Target, an antibiotic biosynthesis monooxygenase from Propionibacteriaceae: MSYQVIAQYRARPDTADQVAELLPRLAAASRTEAGCQAYTVNRDLEDTARFVIVETYRTAEDLATHRETEHFNEIAVGQIIPLLAHREVSAGQLDPV

Starting binder, a nanobody of 122 residues: QVQLQESGGGLVQAGGSLRLSCAASGNIYIILEMGWYRQAPGKEREFVASINYLGKTNYADSVKGRFTISRDNAKNTVYLQMNSLKPEDTAVYYCAVDILEGTVDEDEYNYWGQGTQVTVSS

Structure prediction before any mutation:
């Protein structure tokens, strides 16, 4: 069974394009992790300040490893999160398909 | 659910010291920022100090040089060392945390403690 993270971000109106530039860099770096099975970034077509990130990891321990990486700390925590007006982040075990 | 447990408040003479602690427990996530706020009777709650998980600190001007914030990430605990206490430091001190998981708006903390009384006598 895998472990899923769903992050819902809303940028401030003046930072939405900056978040859109940063998220692909974070995704590309995250996909290099052995425990990262999927990392997708989605921009809302109607509310362009809103993004949904869906991440899948082999185990909860691999998610913990992801959150210790340089790219998570520098890009996600250091650059993206300060640009958000709102965030919702949830994680849980993914049911088999 | 996260619970915050504050300790270390009390009565102290002016010029004395106290150390506040606040431990976060429950569903343990990355704590992005931990902070202390205070509220004196008849006043608005005011910022005292914060520390992010990379160790960057911020202090209110009124406490710089006297108070030191620190955190122990292994214990999910934040500390406030308060030295050279003055009667105007008398307040209820609140611990607050910004946890990555959950829902939070900009410049808000998603969990707050119940507060601990600090009283500085002249």
């Amino acid at each position: 069974m895998s472990y899923q993270v769903i992050a819902q971000y809303r940028a401030r109106p003046d930072t939405a394009d900056q978040v859109a530039e940063l998220l692909p860099r974070l995704a590309a770096a995250s996909r290099t992790e052995a425990g990262c099975q999927a990392y997708t970034v989605n921009r809302d077509l109607e509310d362009t300040a809103r993004f949904v990130i869906v991440e899948t990891y082999r185990t909860a321990e691999d998610l913990a490893t992801h959150r210790e990486t340089e790219h998570f700390n520098e890009i996600a925590v250091g650059q993206i999160i300060p640009l958000l007006a709102h965030r919702e982040v949830s994680a849980g075990q993914l049911d088999p398909v | 659910q996260v619970q915050l447990q504050e300790s270390g408040g009390g009565l102290v003479q002016a010029g004395g010291s106290l150390r506040l602690s606040c431990a976060a427990s429950g569903n343990i996530y990355i704590i992005l920022e931990m902070g202390w706020y205070r509220q004196a009777p008849g006043k608005e709650r005011e910022f005292v100090a914060s520390i992010n998980y990379l160790g960057k600190t911020n202090y209110a001007d009124s406490v710089k040089g006297r108070f030191t914030i620190s955190r122990d990430n292994a214990k999910n605990t934040v500390y406030l060392q308060m030295n050279s206490l003055k009667p105007e430091d008398t307040a209820v001190y609140y611990c607050a945390v910004d946890i990555l998981e959950g829902t939070v708006d900009e410049d808000e903390y998603n969990y707050w403690g119940q507060g601990t009384q600090v009283t500085v006598s002249s």

Residues are numbered sequentially along each chain, without an antibody numbering scheme. The site has two parts. A helical surface, including target R67, F72, N73, V77 and I81, meets the nanobody's CDR1 and CDR2 loops. Beside it, a strand including target A85 to V89 pairs with CDR3 through backbone hydrogen bonds, while acidic CDR3 side chains form salt bridges with target R12, R67 and R87.

All structures and binding effects here are computed, and none has been tested experimentally.

Trial 1. In CDR2, Y53 hydrogen-bonds to target N73 and rests against both N73 and V77. Is Y53R a gain-of-affinity substitution?

Result: Yes, predicted affinity improves, and Y53R is carried forward. R53 keeps the hydrogen bond to target N73 and adds another to the backbone of R67, along with a salt bridge to E68. Binder I30 loses contact with target F72. The gain probably comes from a long, positive side chain reaching polar partners that tyrosine leaves unused.

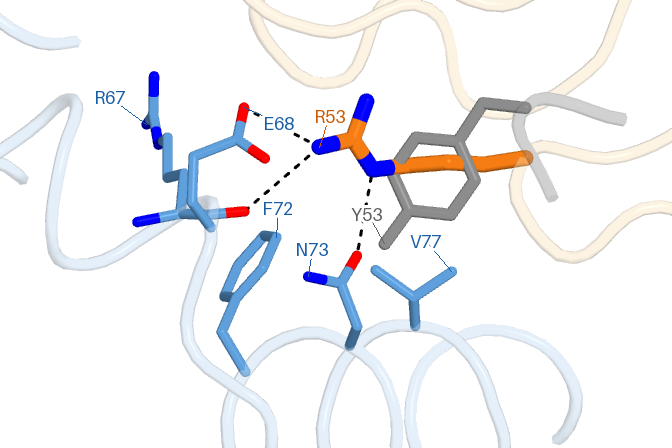
Y53R beside target R67, E68, F72, N73 and V77, with the old side chain gray, the new one orange and target residues blue. Dashes in these pictures mark polar contacts in a single prediction; the text goes by what most predictions agree on, which may be fewer bonds.

Trial 2. L32 in CDR1 lies against target V77 and I81. How does L32N affect the thermodynamic favourability of binding?

Result: It is essentially unaffected in the model, and the change is not kept. N32 only grazes target V77, I81 and R87, and binder I30 and L100 lose some contacts too. The leucine's hydrophobic packing appears dispensable.

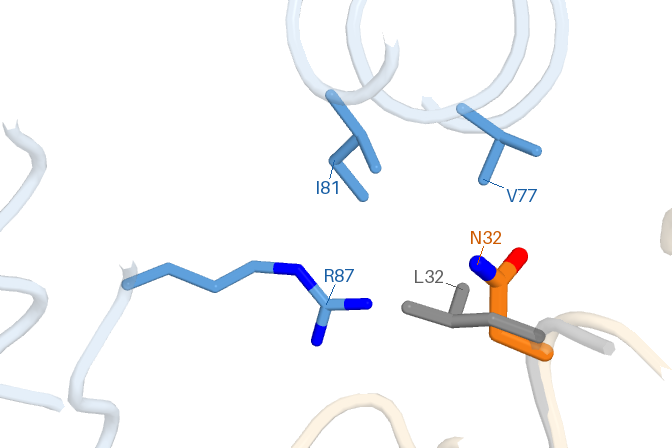
L32N with target V77, I81 and R87.

Trial 3. Binder L54 touches target N73, T103 sits against target E88, and D105 hydrogen-bonds to target H86. Would L54N + T103N + D105I bind better or worse than the best design so far?

Result: Worse, by prediction. N103 contacts target H86 and hydrogen-bonds to it, but N54 hardly reaches target N73, and I105 only brushes target A85 and H86. The new bond may not repay the lost contacts, though no single change can be blamed.

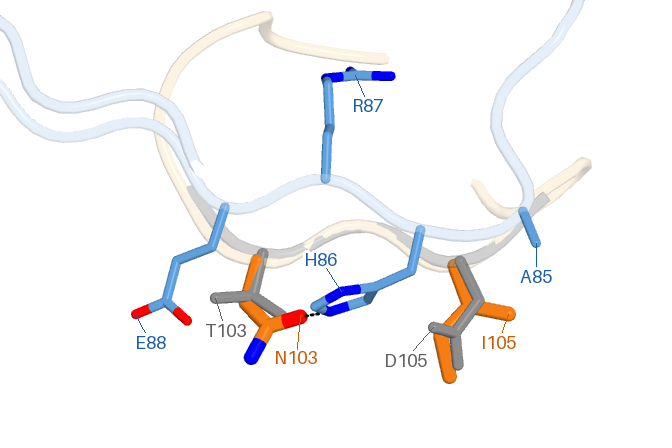
T103N and D105I along target A85, H86, R87 and E88.

Trial 4. Binder L100 nestles against target R67, F72 and V89 and makes a backbone hydrogen bond to R87. Binder E101 forms a salt bridge with target R67 and touches V89. Binder E106 forms one with target R12 and pairs with the A85 backbone. Does L100I + E101F + E106V raise affinity?

Result: No, predicted affinity falls sharply, and the variant cannot be placed reliably on the target. Replacing two arginine-paired acids with hydrophobic residues is a plausible cause.

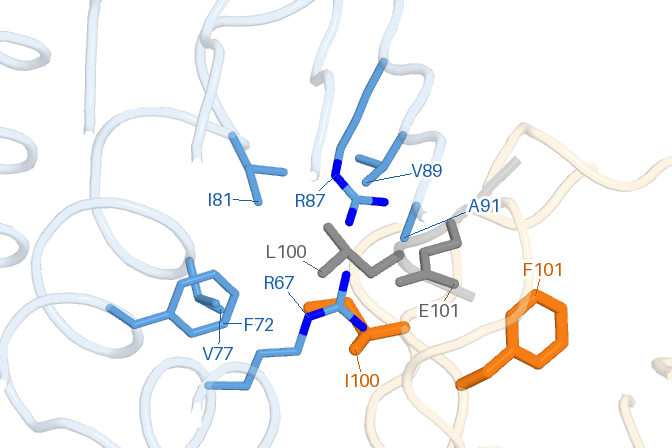
L100I and E101F near target R67, F72, R87 and V89.

Trial 5. L54 in CDR2 leans on target N73. What does L54I do to the favourability of binding?

Result: Computed binding stays about the same, so L54 remains. Isoleucine also rests on target N73, as might be expected from a side chain of similar size and hydrophobicity.

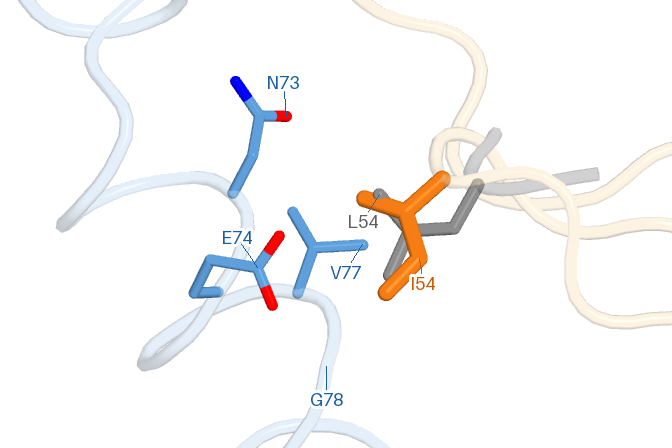
L54I with target N73, E74, V77 and G78.

Trial 6. Binder L32 contacts target V77 and I81. Target R87 forms a salt bridge with binder D98, and both touches and pairs backbones with binder V104. Would L32I + D98E + V104P bind better or worse than the best design so far?

Result: Far worse, in the model. I32 and E98 retain their partners, but P104 loses the backbone bond. Further along, binder D105 loses its bond to target H86, and E106 its bonds to target R12 and A85. Proline has no amide hydrogen to donate and may unzip this stretch, although it is not tested alone.

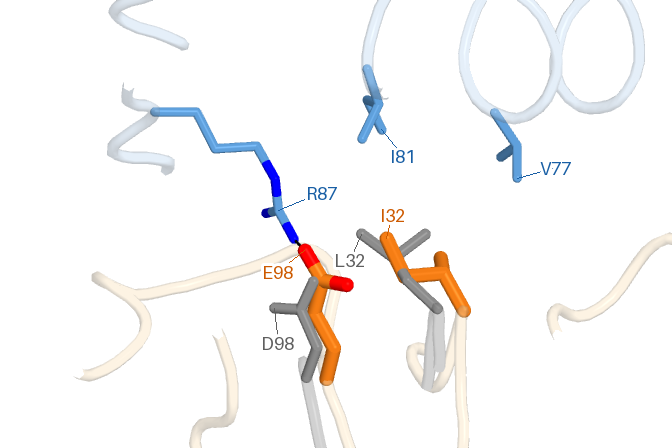
L32I and D98E with target V77, I81 and R87.

Trial 7. Three binder leucines touch the target: L32 at V77 and I81, L54 at N73, and L100 at R67, F72 and V89. Does L32A + L54W + L100M bring a gain in affinity?

Result: No, it greatly reduces predicted affinity, and no dependable bound structure emerges. Shrinking one side chain, enlarging another and making a third more flexible may spoil the fit, but their effects cannot be separated.

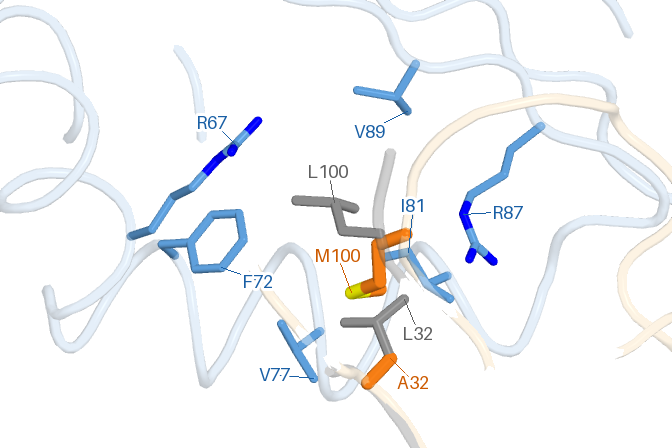
L100M and L32A overlaid on the earlier design's pose, near target R67, F72, V77, I81 and V89.

Trial 8. Binder D98 and E106 form salt bridges with target R87 and R12, respectively, while binder G102 pairs with the backbone of target V89. How is the favourability of binding affected by D98Y + G102E + E106D?

Result: It is predicted to drop steeply, and the binding geometry becomes uncertain. Tyrosine removes a charge, aspartate shortens an acid's reach, and replacing glycine may crowd the paired backbones. Any of these could contribute.

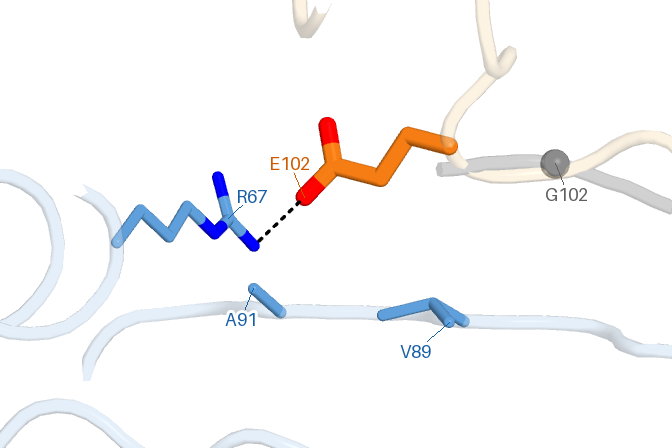
G102E with target R67, V89 and A91.

Trial 9. Binder R53 engages target R67, E68 and N73, while binder L54 and T103 touch target N73 and E88, respectively. Would R53N + L54F + T103Y bind better or worse than the best design so far?

Result: Much worse, by prediction. F54 contacts target N73 and V77, and Y103 stays on target E88, but N53 keeps only the bond to target N73. Binder L32 also leaves target I81, and D105 loses its bond to target H86. Losing the arginine's interactions probably matters, in line with trial 1, though the other changes may share responsibility.

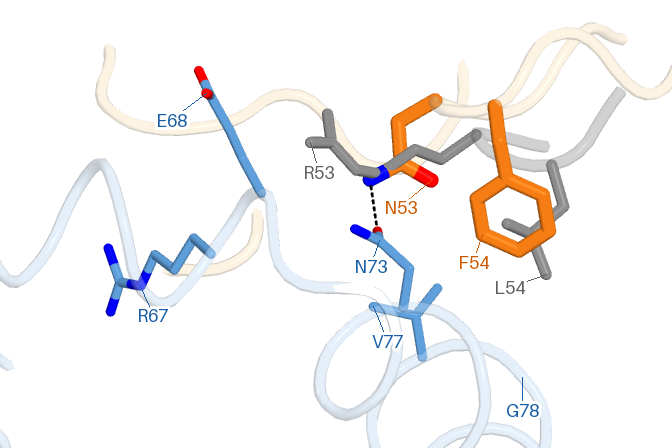
R53N and L54F with target R67, E68, N73, V77 and G78.

Trial 10. I99 in CDR3 meets target R87 through a backbone hydrogen bond. Is I99G a gain-of-affinity substitution?

Result: No, it reduces modelled affinity. G99 makes the same bond, so the contacts do not explain the loss. One possibility is that glycine leaves the loop more flexible and costlier to hold in its bound shape.

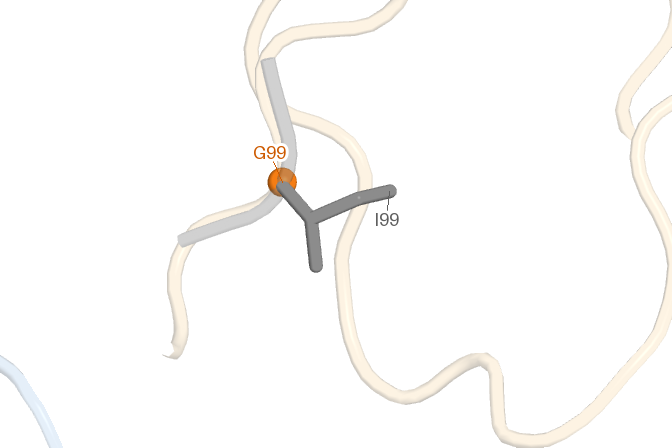
I99G, with no target residue close enough to be drawn.

Trial 11. Binder L100 sits against target R67, F72 and V89, with a backbone hydrogen bond to R87. How does L100I alone affect the favourability of binding?

Result: The prediction hardly moves, and L100 stays. I100 retains contact with target R67 and F72, although the R87 bond goes and neither it nor binder E101 now rests on target V89. Those contacts seem expendable. This also suggests that the loss in trial 4 involves the glutamate changes.

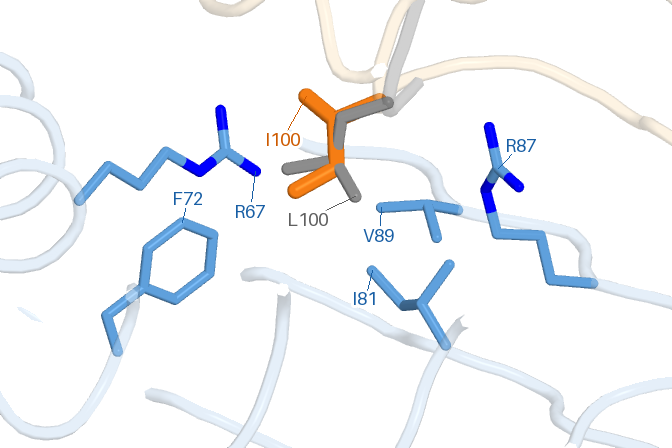
L100I with target R67, F72, I81, R87 and V89.

Trial 12. Binder I30 touches target R67, L32 touches target V77 and I81, and L54 touches target N73. Would I30L + L32N + L54I bind better or worse than the best design so far?

Result: Far better, by prediction, and all three changes are carried forward with Y53R. I54 now contacts target V77 as well as N73, while L30 and N32 only skim the surface. Binder L100 loses its bond to target R87, and both L100 and E101 come away from target V89.

These contacts do not readily explain so large a gain. L32N and L54I are each neutral alone, and I30L is not tested separately, so the benefit could come from I30L or from the changes acting together.

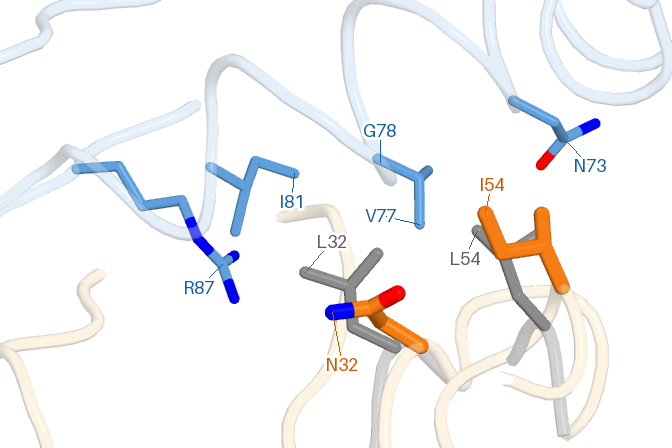
L54I and L32N with target N73, V77, G78, I81 and R87.

Trial 13. Binder E101 lies along target R67 and forms a salt bridge with it. Does E101D increase affinity?

Result: No, computed affinity declines. D101 preserves the salt bridge but loses the packing. Glutamate's extra methylene probably lets it rest against the arginine while also pairing with its charge.

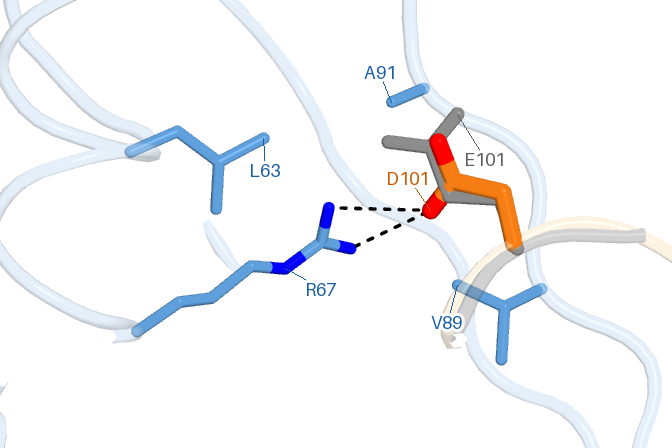
E101D with target L63, R67, V89 and A91.

Trial 14. Binder L30 grazes target R67, L100 contacts target R67 and F72, and V104 sits against target R87 with their backbones paired. How is the favourability of binding affected by L30Q + L100V + V104Y?

Result: It goes down sharply in the model, leaving no trustworthy placement from which to read contacts. Valine may be too short at 100, or tyrosine too bulky at 104, and a role for Q30 cannot be excluded.

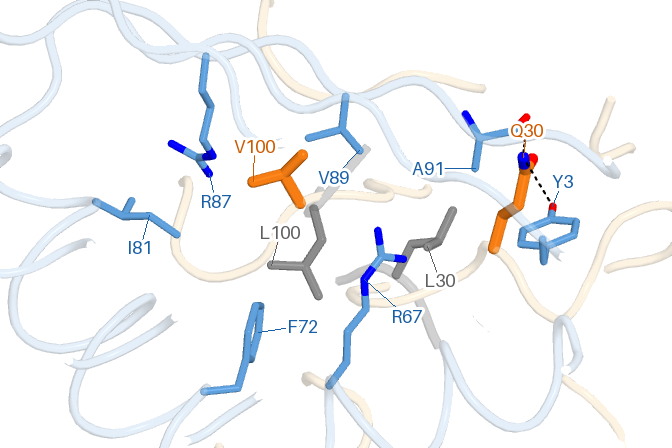
L100V and L30Q near target R67, F72, I81, R87 and V89.

Trial 15. Binder I99 still makes its backbone hydrogen bond to target R87. Would the I99T variant bind better or worse than the best design so far?

Result: Neither; predicted binding is about the same, and I99 is retained. T99 keeps the bond. Threonine is beta-branched like isoleucine, so it may restrain the loop in a way that glycine cannot.

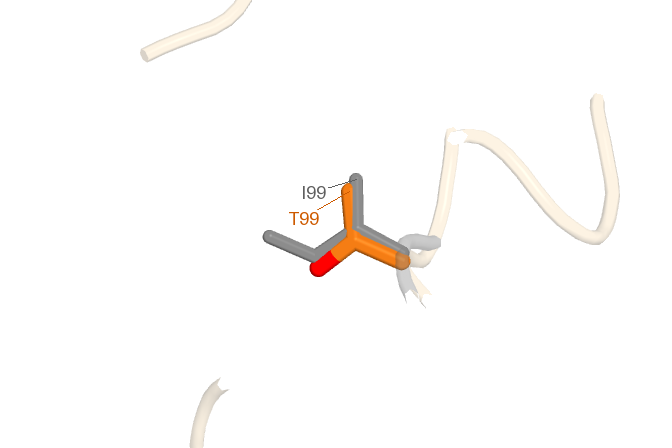
I99T, with no target residue near enough to appear.

Trial 16. The side chain of binder L100 rests on target R67 and F72. Is L100S a gain-of-affinity substitution?

Result: No, expected affinity is much lower, and the model finds no convincing bound arrangement. Small, polar serine probably cannot cover the surface that leucine and isoleucine both reach.

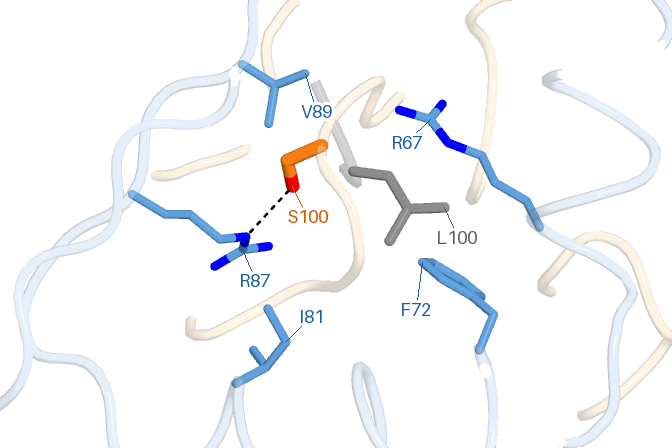
L100S with target R67, F72, I81, R87 and V89.

Trial 17. Binder L100 touches both a charged target residue, R67, and an aromatic one, F72. How does L100E affect the favourability of binding?

Result: It is predicted to fall a long way. E100 still contacts both residues but forms no salt bridge. Binder N32 gains contact with target V77, while binder R53 and I54 lose theirs, and R53 also loses its salt bridge to target E68. Burying a charge beside the aromatic ring may be costly and may shift CDR2.

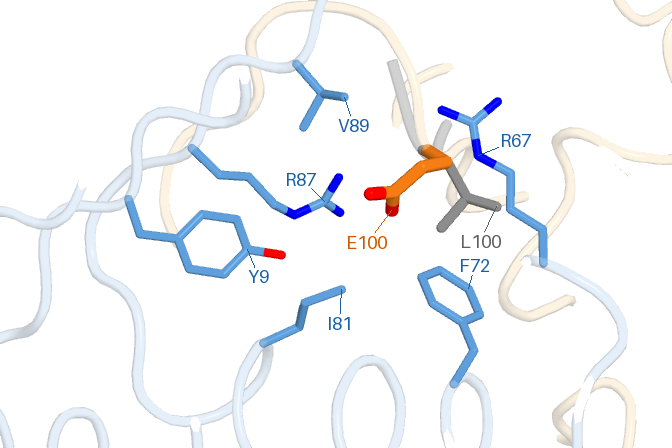
L100E with target Y9, R67, F72, I81, R87 and V89.

The best design overall comes from trial 12. It carries I30L + L32N + Y53R + L54I and is predicted to bind far better than the starting nanobody, with a confidently modelled interface.

Final sequence: QVQLQESGGGLVQAGGSLRLSCAASGNIYLINEMGWYRQAPGKEREFVASINRIGKTNYADSVKGRFTISRDNAKNTVYLQMNSLKPEDTAVYYCAVDILEGTVDEDEYNYWGQGTQVTVSS

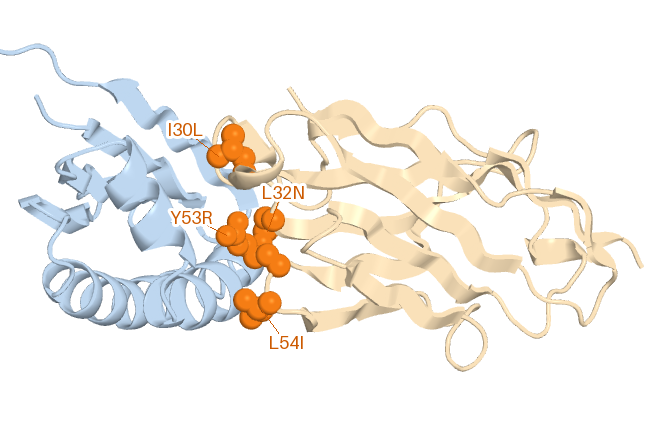
The final complex, with the target pale blue, the binder pale orange and side chains that differ from the start as orange spheres.

Against this target, the predictions favour keeping CDR3 paired with the strand, with binder G102, V104 and E106 bonded to the backbones of target V89, R87 and A85, and binder D105 bonded to target H86. Acids at binder 98, 101 and 106 meet target R87, R67 and R12, respectively. Of these acids, only 101 is tested alone, and there glutamate is preferred to aspartate. Binder 100 suits a sizeable aliphatic residue, leucine or isoleucine, against target R67 and F72, while 99 accepts beta-branched isoleucine or threonine.

On the helical surface, the predictions favour arginine at binder 53, reaching target E68, N73 and the R67 backbone. They also favour binder L30, N32 and I54 as a set, with I54 lying on target N73 and V77.

They disfavour glycine at binder 99 and serine or glutamate at 100. Less directly, because the evidence comes from combined changes, they argue against proline at 104 and against replacing the arginine-paired acids with hydrophobic side chains.